Nanobody substitutions against a bacterial CRM domain-containing protein

Target, a bacterial CRM domain-containing protein: MPTTLTNAEKRDLKAQAQRLEPVVKLGHGGMSDAFIHSLDEALNQHGLVKMKFADFKEEKKTLAPQIAERTGSAIVMQVGNVAVFYRPKPEE

Starting nanobody, numbered sequentially along the chain: EVQLVESGGGLVQPGRSLTLSCAASGFKFSSYIMGWYRQAPGKQRELVAAIYNKLANYADSVKGRFTISRDNAKNSIYLQMNSLRPEDTALYYCAARRPADPPAYWGQGTQVTVSS

Modelled complex:
Amino acid sequence: MPTTLTNAEKRDLKAQAQRLEPVVKLGHGGMSDAFIHSLDEALNQHGLVKMKFADFKEEKKTLAPQIAERTGSAIVMQVGNVAVFYRPKPEE
Amino acid sequence: EVQLVESGGGLVQPGRSLTLSCAASGFKFSSYIMGWYRQAPGKQRELVAAIYNKLANYADSVKGRFTISRDNAKNSIYLQMNSLRPEDTALYYCAARRPADPPAYWGQGTQVTVSS
Repeated sequence: MPTTLTNAEKRDLKAQAQRLEPVVKLGHGGMSDAFIHSLDEALNQHGLVKMKFADFKEEKKTLAPQIAERTGSAIVMQVGNVAVFYRPKPEE
Repeated sequence: EVQLVESGGGLVQPGRSLTLSCAASGFKFSSYIMGWYRQAPGKQRELVAAIYNKLANYADSVKGRFTISRDNAKNSIYLQMNSLRPEDTALYYCAARRPADPPAYWGQGTQVTVSS
């Protein structure tokens, strides 16, 4: 089974991501369990989620892959102090 | 009762390939992140690869050589290991976790030894 997004899927997700507002932010508390669970809940609801690095800006390139691994998501884009993650919404 | 059963380990020469399998039962397989971890003697256990739905994450040391895959119909994951190196020698574990949580379930492990 394929384990990555196609180039077409990535382009479509990037276009959608441009219009998103950040709904989760990494603040002074860092990569807490509360932050990760907030992002997880947002991914369950929306599938495509923008977050803001309100703190830890020097570490953002290191933290974004860790956040993706923790949540089982893919990084769609990372520009400035924002990152966008994608995870298919649960099937019920 | 949750079970994770690894298989496919063995002794191989450098440059050869192996496929590991993990059969799962006792939980809703599709809702879990499934992963392969490994532990070499004297080292900490490390993530090798994880998969949720179609999305995979890999350790940098195995990227391009290893491929994780998932078959929800068989409640199984696989790790295709190509271009094996001596530093890949380790006990390989299958693990299951919900997103955002640490691993809840572990297999007993299968040994992979890469030596001339």

Every structure and binding outcome here comes from computation, and none from experiment.

Mutant 1. The binder takes two substitutions, Ser31 to Leu in CDR1 and Leu55 to Ile in CDR2. Ser31 has no consistent target contact, while Leu55 rests against target Leu5, Ser73, Ala74 and Tyr86. The mutant is a better predicted binder and becomes the incumbent. Leu31 reaches target Pro90, and Ile55 lies against Ser73, Ala74 and Pro88. Binder Tyr52 adds contacts with target Gly72 and Pro90, and binder Asn53 trades packing against Pro88 for a hydrogen bond to its backbone. More nonpolar cover for the prolines may explain the gain, though neither substitution can be credited alone.

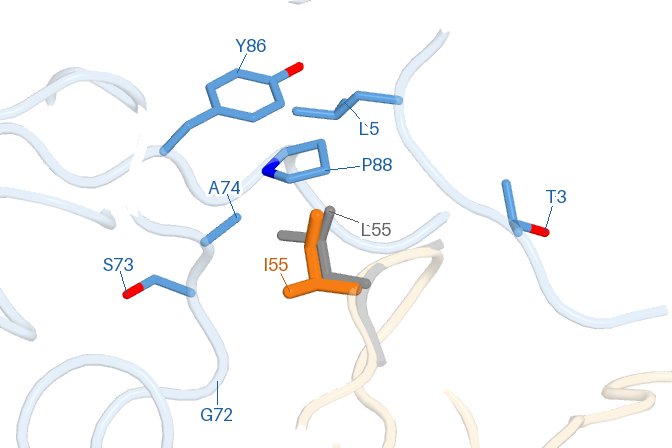
Leu55 to Ile, with the old side chain gray, the new one orange, and target residues including Leu5, Ser73, Ala74, Tyr86 and Pro88 blue. Dashes in these pictures mark polar contacts in a single prediction; the text goes by what most predictions agree on, which may be fewer bonds.

Mutant 2. Ala100 to Gly changes a CDR3 residue that touches target Ile36, His37 and Asp40 and shares a backbone hydrogen bond with Arg70. The result is a poorer predicted binder than the incumbent. Gly100 still bonds to Arg70, but its helix contacts disappear, as do the bond from binder Asp101 to target His37 and the contact of binder Leu31 with Pro90. The alanine methyl probably seats the loop against the helix.

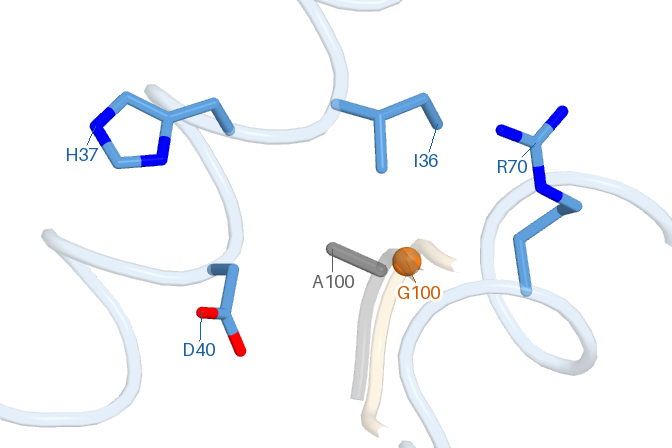
Ala100 to Gly, beside target Ile36, His37, Asp40 and Arg70.

Mutant 3. The substitution is Tyr52 to Trp in CDR2, where tyrosine contacts target Gly72, Arg87 and Pro90. This gives a better predicted binder, and Trp52 joins Leu31 and Ile55 in the incumbent. Tryptophan keeps those partners, adds Pro88 and hydrogen bonds to its backbone. Binder Asn53 gives up its own bond there and lies against Pro88 and Glu91, binder Lys54 leaves Pro88, and framework Asn72 gains a hydrogen bond to target Glu91. The indole likely suits this loop by combining a broad face with a hydrogen bond donor.

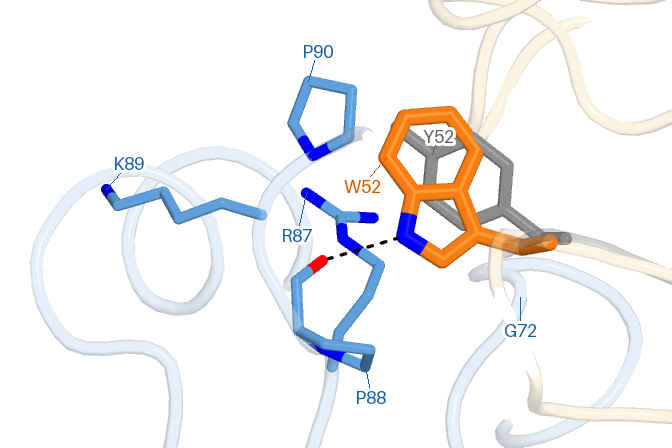
Tyr52 to Trp, with target Gly72 and Arg87 through Pro90.

Mutant 4. Asn57 to Gly removes a CDR2 side chain that touches target Met1 and Glu69 and hydrogen bonds to the backbone of Ser73. The mutant is a far poorer predicted binder, so Asn57 stays. No reliable model of the complex emerges. Losing the amide's bond and loosening the loop are both plausible causes.

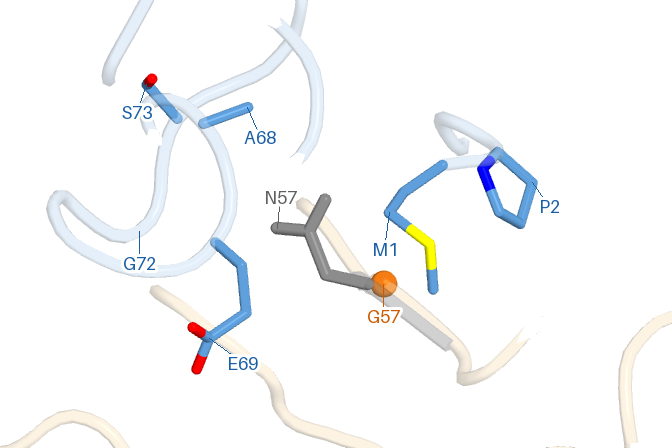
Asn57 to Gly, overlaid on the incumbent's pose near target Met1, Glu69 and Ser73.

Mutant 5. Lys54 to Tyr comes with Tyr58 to Val, both in CDR2. Lys54 forms a salt bridge with target Glu9 and a backbone hydrogen bond to Thr4, while Tyr58 leans on target Pro2. Together they make a much poorer predicted binder, whose placement on the target is uncertain. Tyrosine cannot supply the positive charge, and valine may fall short of Pro2, but their effects cannot be separated.

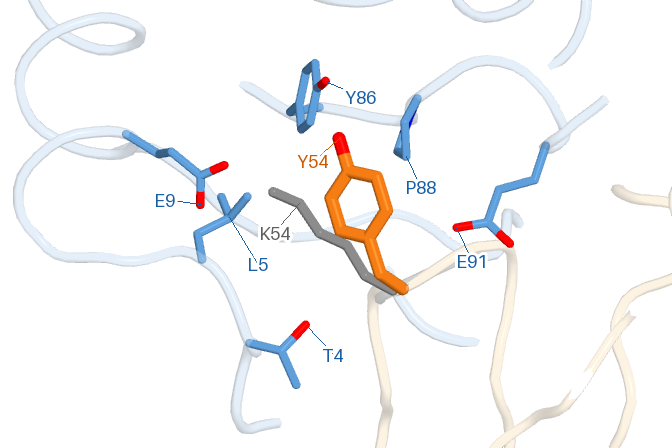
Lys54 to Tyr, overlaid on the incumbent's pose near target Thr4, Leu5 and Glu9.

Mutant 6. In CDR2, Asn53 to Asp is paired with Asn57 to Val. Asn53 touches target Pro88 and Glu91 and bonds to the Lys89 backbone; Asn57 touches target Met1 and Glu69 and bonds to the Ser73 backbone. A far poorer predicted binder results, without a trustworthy structure. Neither new side chain normally donates a hydrogen bond, and Asp53 may also repel Glu91, so either could be responsible.

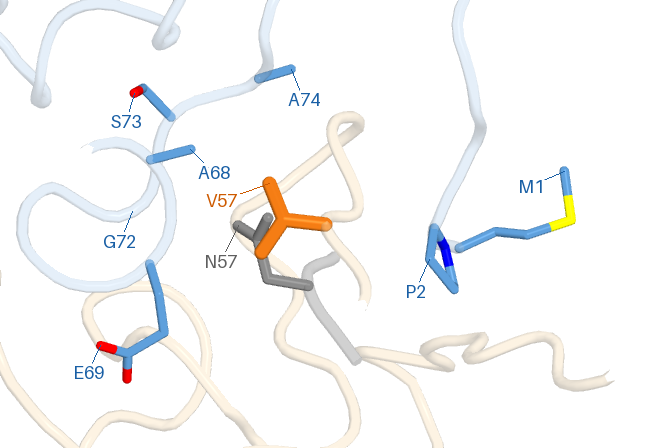
Asn57 to Val, with target Met1, Glu69, Gly72 and Ser73.

Mutant 7. Tyr58 to Trp enlarges the CDR2 ring that sits against target Pro2. The mutant is neither a better nor a poorer predicted binder to any clear degree, and the incumbent keeps Tyr58. Trp58 touches the same proline and finds no new partner, suggesting that either ring can serve this contact.

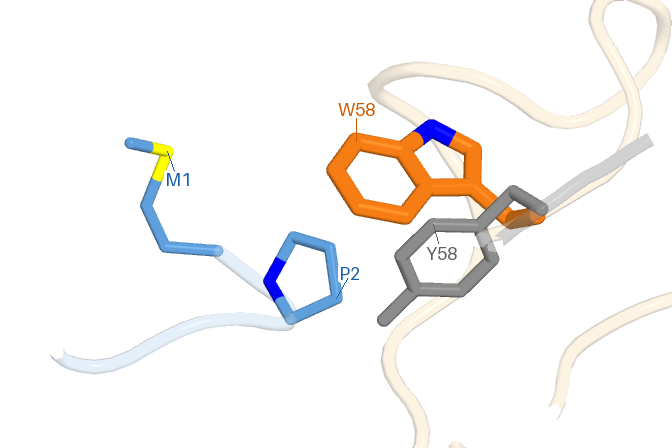
Tyr58 to Trp, beside target Met1 and Pro2.

Mutant 8. Ile33 to Leu in CDR1 accompanies Ala100 to Tyr in CDR3. Ile33 contacts target Gly72, and Ala100 sits against target Ile36, His37 and Asp40 while bonding to the Arg70 backbone. This is a far poorer predicted binder, and its contacts cannot be assigned reliably. Tyrosine may be too bulky for the space beside the helix, although Leu33 could contribute too.

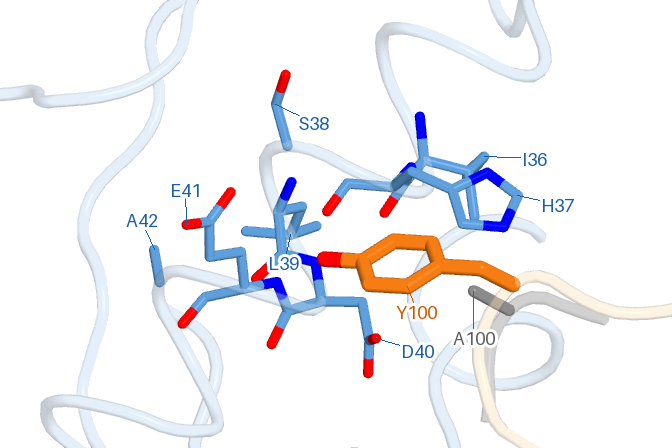
Ala100 to Tyr, overlaid on the incumbent's pose along target Ile36 through Ala42.

Mutant 9. The binder substitutions are Trp52 to Glu and Arg97 to His. Trp52 covers target Gly72, Arg87, Pro88 and Pro90 and bonds to the Pro88 backbone. Arg97, in CDR3, forms a salt bridge with target Glu69, lies against Arg70 and hydrogen bonds to both backbones. The pair yields a much poorer predicted binder with no dependable docked arrangement. Glutamate lacks the aromatic face, and histidine lacks arginine's reach, so both sets of contacts probably suffer.

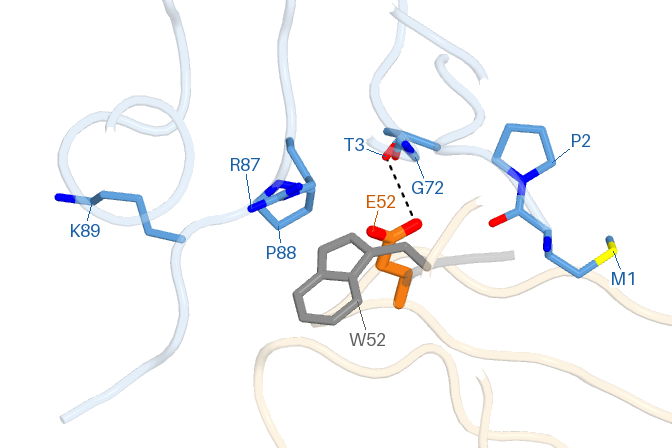
Trp52 to Glu, with target residues including Gly72, Arg87, Pro88 and Lys89.

Mutant 10. Asn53 to Val is combined with Ile55 to Leu in CDR2. Asn53 contacts target Pro88, Glu91 and the Lys89 backbone, and Ile55 contacts target Leu5, Ser73, Ala74 and Pro88. Against the incumbent, this is a far poorer predicted binder. Val53 touches Pro88 and Pro90 without the backbone bond, while Leu55 exchanges Leu5 for Tyr86. Binder Ser30 loses its bond to the target Glu91 backbone, and binder Ile33 and Trp52 both leave Gly72. The substitutions seem to unsettle neighboring contacts, with the share of each unknown.

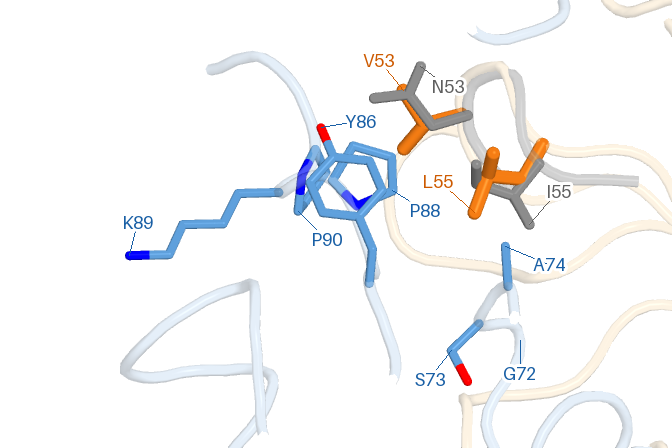
Asn53 to Val and Ile55 to Leu, with target Ser73, Ala74, Tyr86 and Pro88 through Pro90.

Mutant 11. Pro99 to Val replaces the CDR3 residue resting against target Arg87. The mutant is a much poorer predicted binder and cannot be placed on the target with confidence. That contact alone hardly explains so large a change; proline may also hold the loop in shape for binder Arg97 and Ala100.

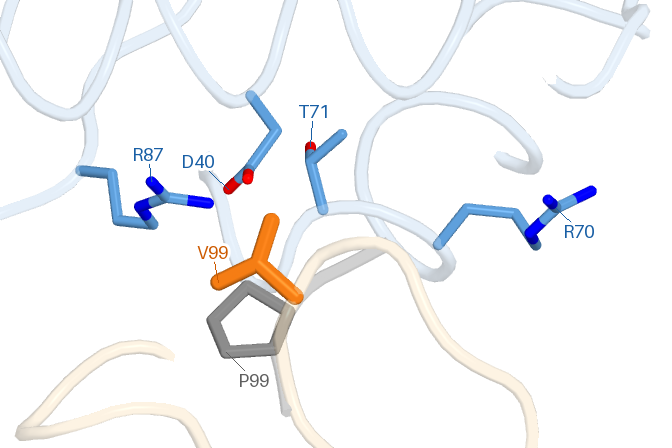
Pro99 to Val, overlaid on the incumbent's pose near target Asp40, Arg70, Thr71 and Arg87.

Mutant 12. CDR2 receives Trp52 to Tyr and Ala56 to Thr. Trp52 spans target Gly72, Arg87, Pro88 and Pro90, whereas Ala56 only grazes target Pro2 and Thr4. The outcome is a poorer predicted binder. Tyr52 loses both the packing and the hydrogen bond at Pro88, and Thr56 merely brushes Pro2, Thr3 and Thr4. Binder Asn53 no longer lies against Pro88 or Glu91, and binder Lys54 loses its salt bridge to Glu9. Given mutant 3, the return to tyrosine likely explains at least part of the decline.

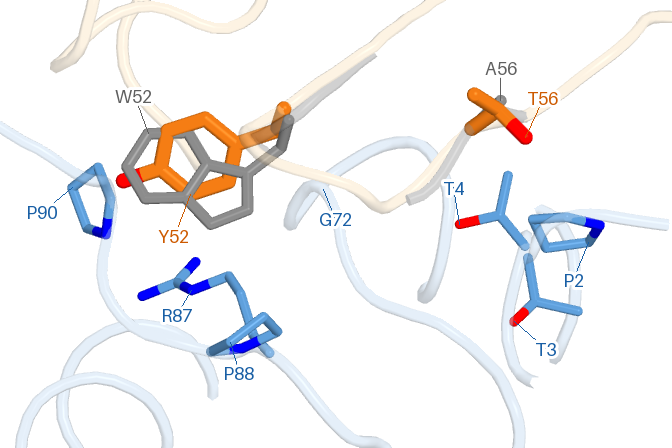
Trp52 to Tyr and Ala56 to Thr, with target Pro2 through Thr4, Gly72, Arg87, Pro88 and Pro90.

Mutant 13. Asn53 to Ile alone replaces the binder amide that touches target Pro88 and Glu91 and bonds to the Lys89 backbone. It makes a poorer predicted binder. Ile53 lies along Pro88, Lys89 and Pro90, and binder Lys54 and Ala56 gain backbone-to-backbone bonds with target Thr4 and Thr3, respectively. However, the Lys89 bond goes, binder Ser30 and Asn72 lose their bonds to Glu91, and binder Ile33 leaves Gly72. Nonpolar packing apparently cannot replace this polar network, which also fits mutant 10.

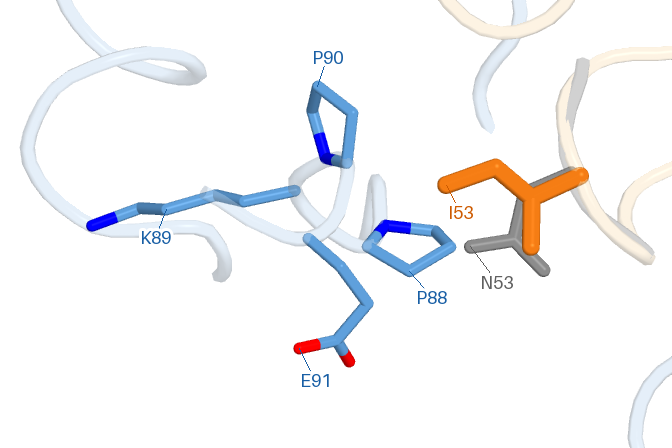
Asn53 to Ile, beside target Pro88, Lys89, Pro90 and Glu91.

Mutant 14. Lys54 to Glu and Ala56 to Tyr are made together in CDR2. Lys54 pairs with target Glu9 and bonds through its backbone to Thr4, while Ala56 lightly touches target Pro2 and Thr4. The mutant is a far poorer predicted binder, with no credible complex to inspect. Repulsion between Glu54 and Glu9 is a likely cause, but Tyr56 might also crowd the target's N-terminal segment.

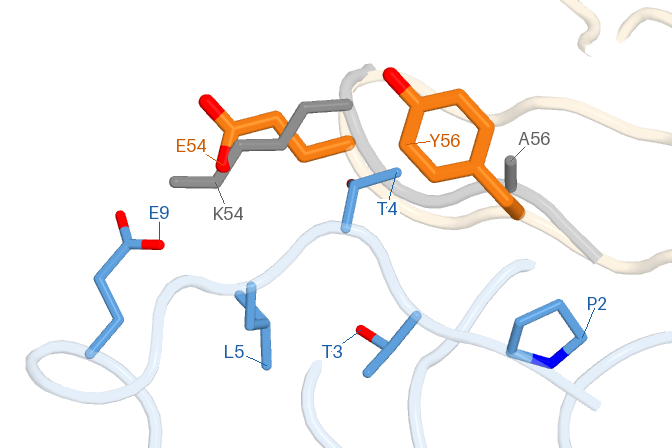
Lys54 to Glu and Ala56 to Tyr, overlaid on the incumbent's pose near target Pro2 through Leu5 and Glu9.

Mutant 15. Arg97 to His now appears alone, at the CDR3 position that pairs with target Glu69, rests on Arg70 and bonds to both backbones. A much poorer predicted binder follows, and its position on the target is unresolved. This substitution is therefore damaging even without the Glu52 of mutant 9, probably because short, mostly neutral histidine cannot reproduce arginine's interactions.

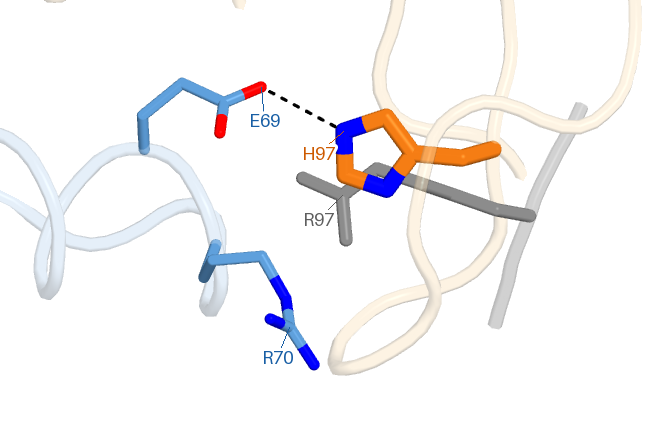
Arg97 to His, beside target Glu69 and Arg70.

Mutant 16. Arg97 to Trp puts a large aromatic residue in place of the binder's charged link to target Glu69 and Arg70. This is a far poorer predicted binder, and the incumbent stands. The nanobody shifts, Trp97 only skims those residues, and binder Lys54 picks up target Thr3. As with histidine, the missing charge and backbone hydrogen bonds are the likely cause.

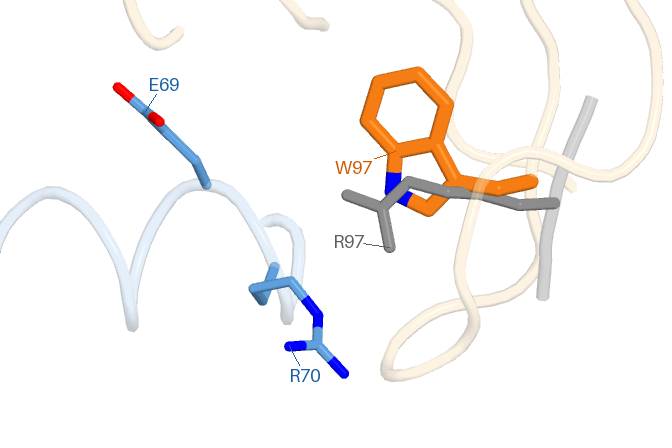
Arg97 to Trp, beside target Glu69 and Arg70.

The best design overall is mutant 3, which carries Ser31 to Leu, Tyr52 to Trp and Leu55 to Ile. It is a far better predicted binder than the starting nanobody, and its interface is modelled with confidence.

Final sequence: EVQLVESGGGLVQPGRSLTLSCAASGFKFSLYIMGWYRQAPGKQRELVAAIWNKIANYADSVKGRFTISRDNAKNSIYLQMNSLRPEDTALYYCAARRPADPPAYWGQGTQVTVSS

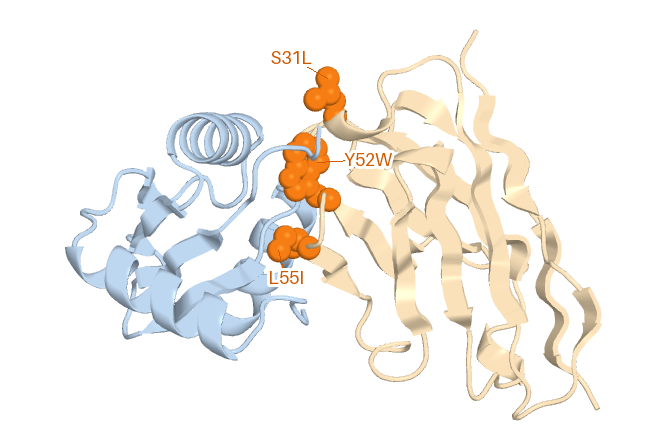
The final complex, with the target pale blue, the binder pale orange and the side chains that differ from the start as orange spheres.

For this target, the predictions favor a binder that covers the loop from Arg87 to Glu91 with nonpolar surface while hydrogen bonding to its backbone. Binder Trp52 does both, and Asn53 supplies a neighboring polar bond. Leu31 and Ile55, favored as a pair, add cover for target Pro90 and Pro88. In CDR3, the predictions favor long, positive Arg97 at target Glu69 and Arg70, rigid Pro99 beside Arg87, and small Ala100 against the helix bearing His37. In CDR2, they favor the Asn57 amide at the target Ser73 backbone and probably positive Lys54 facing Glu9, though Lys54 is only ever changed alongside another residue. Binder position 58 accepts tyrosine or tryptophan.

The predictions disfavor glycine at binder positions 57 and 100, isoleucine at 53, valine at 99, and histidine or tryptophan at 97. With less certainty, since the evidence comes from paired substitutions, they also argue against acidic residues at 52 to 54 and bulky rings at 56 or 100.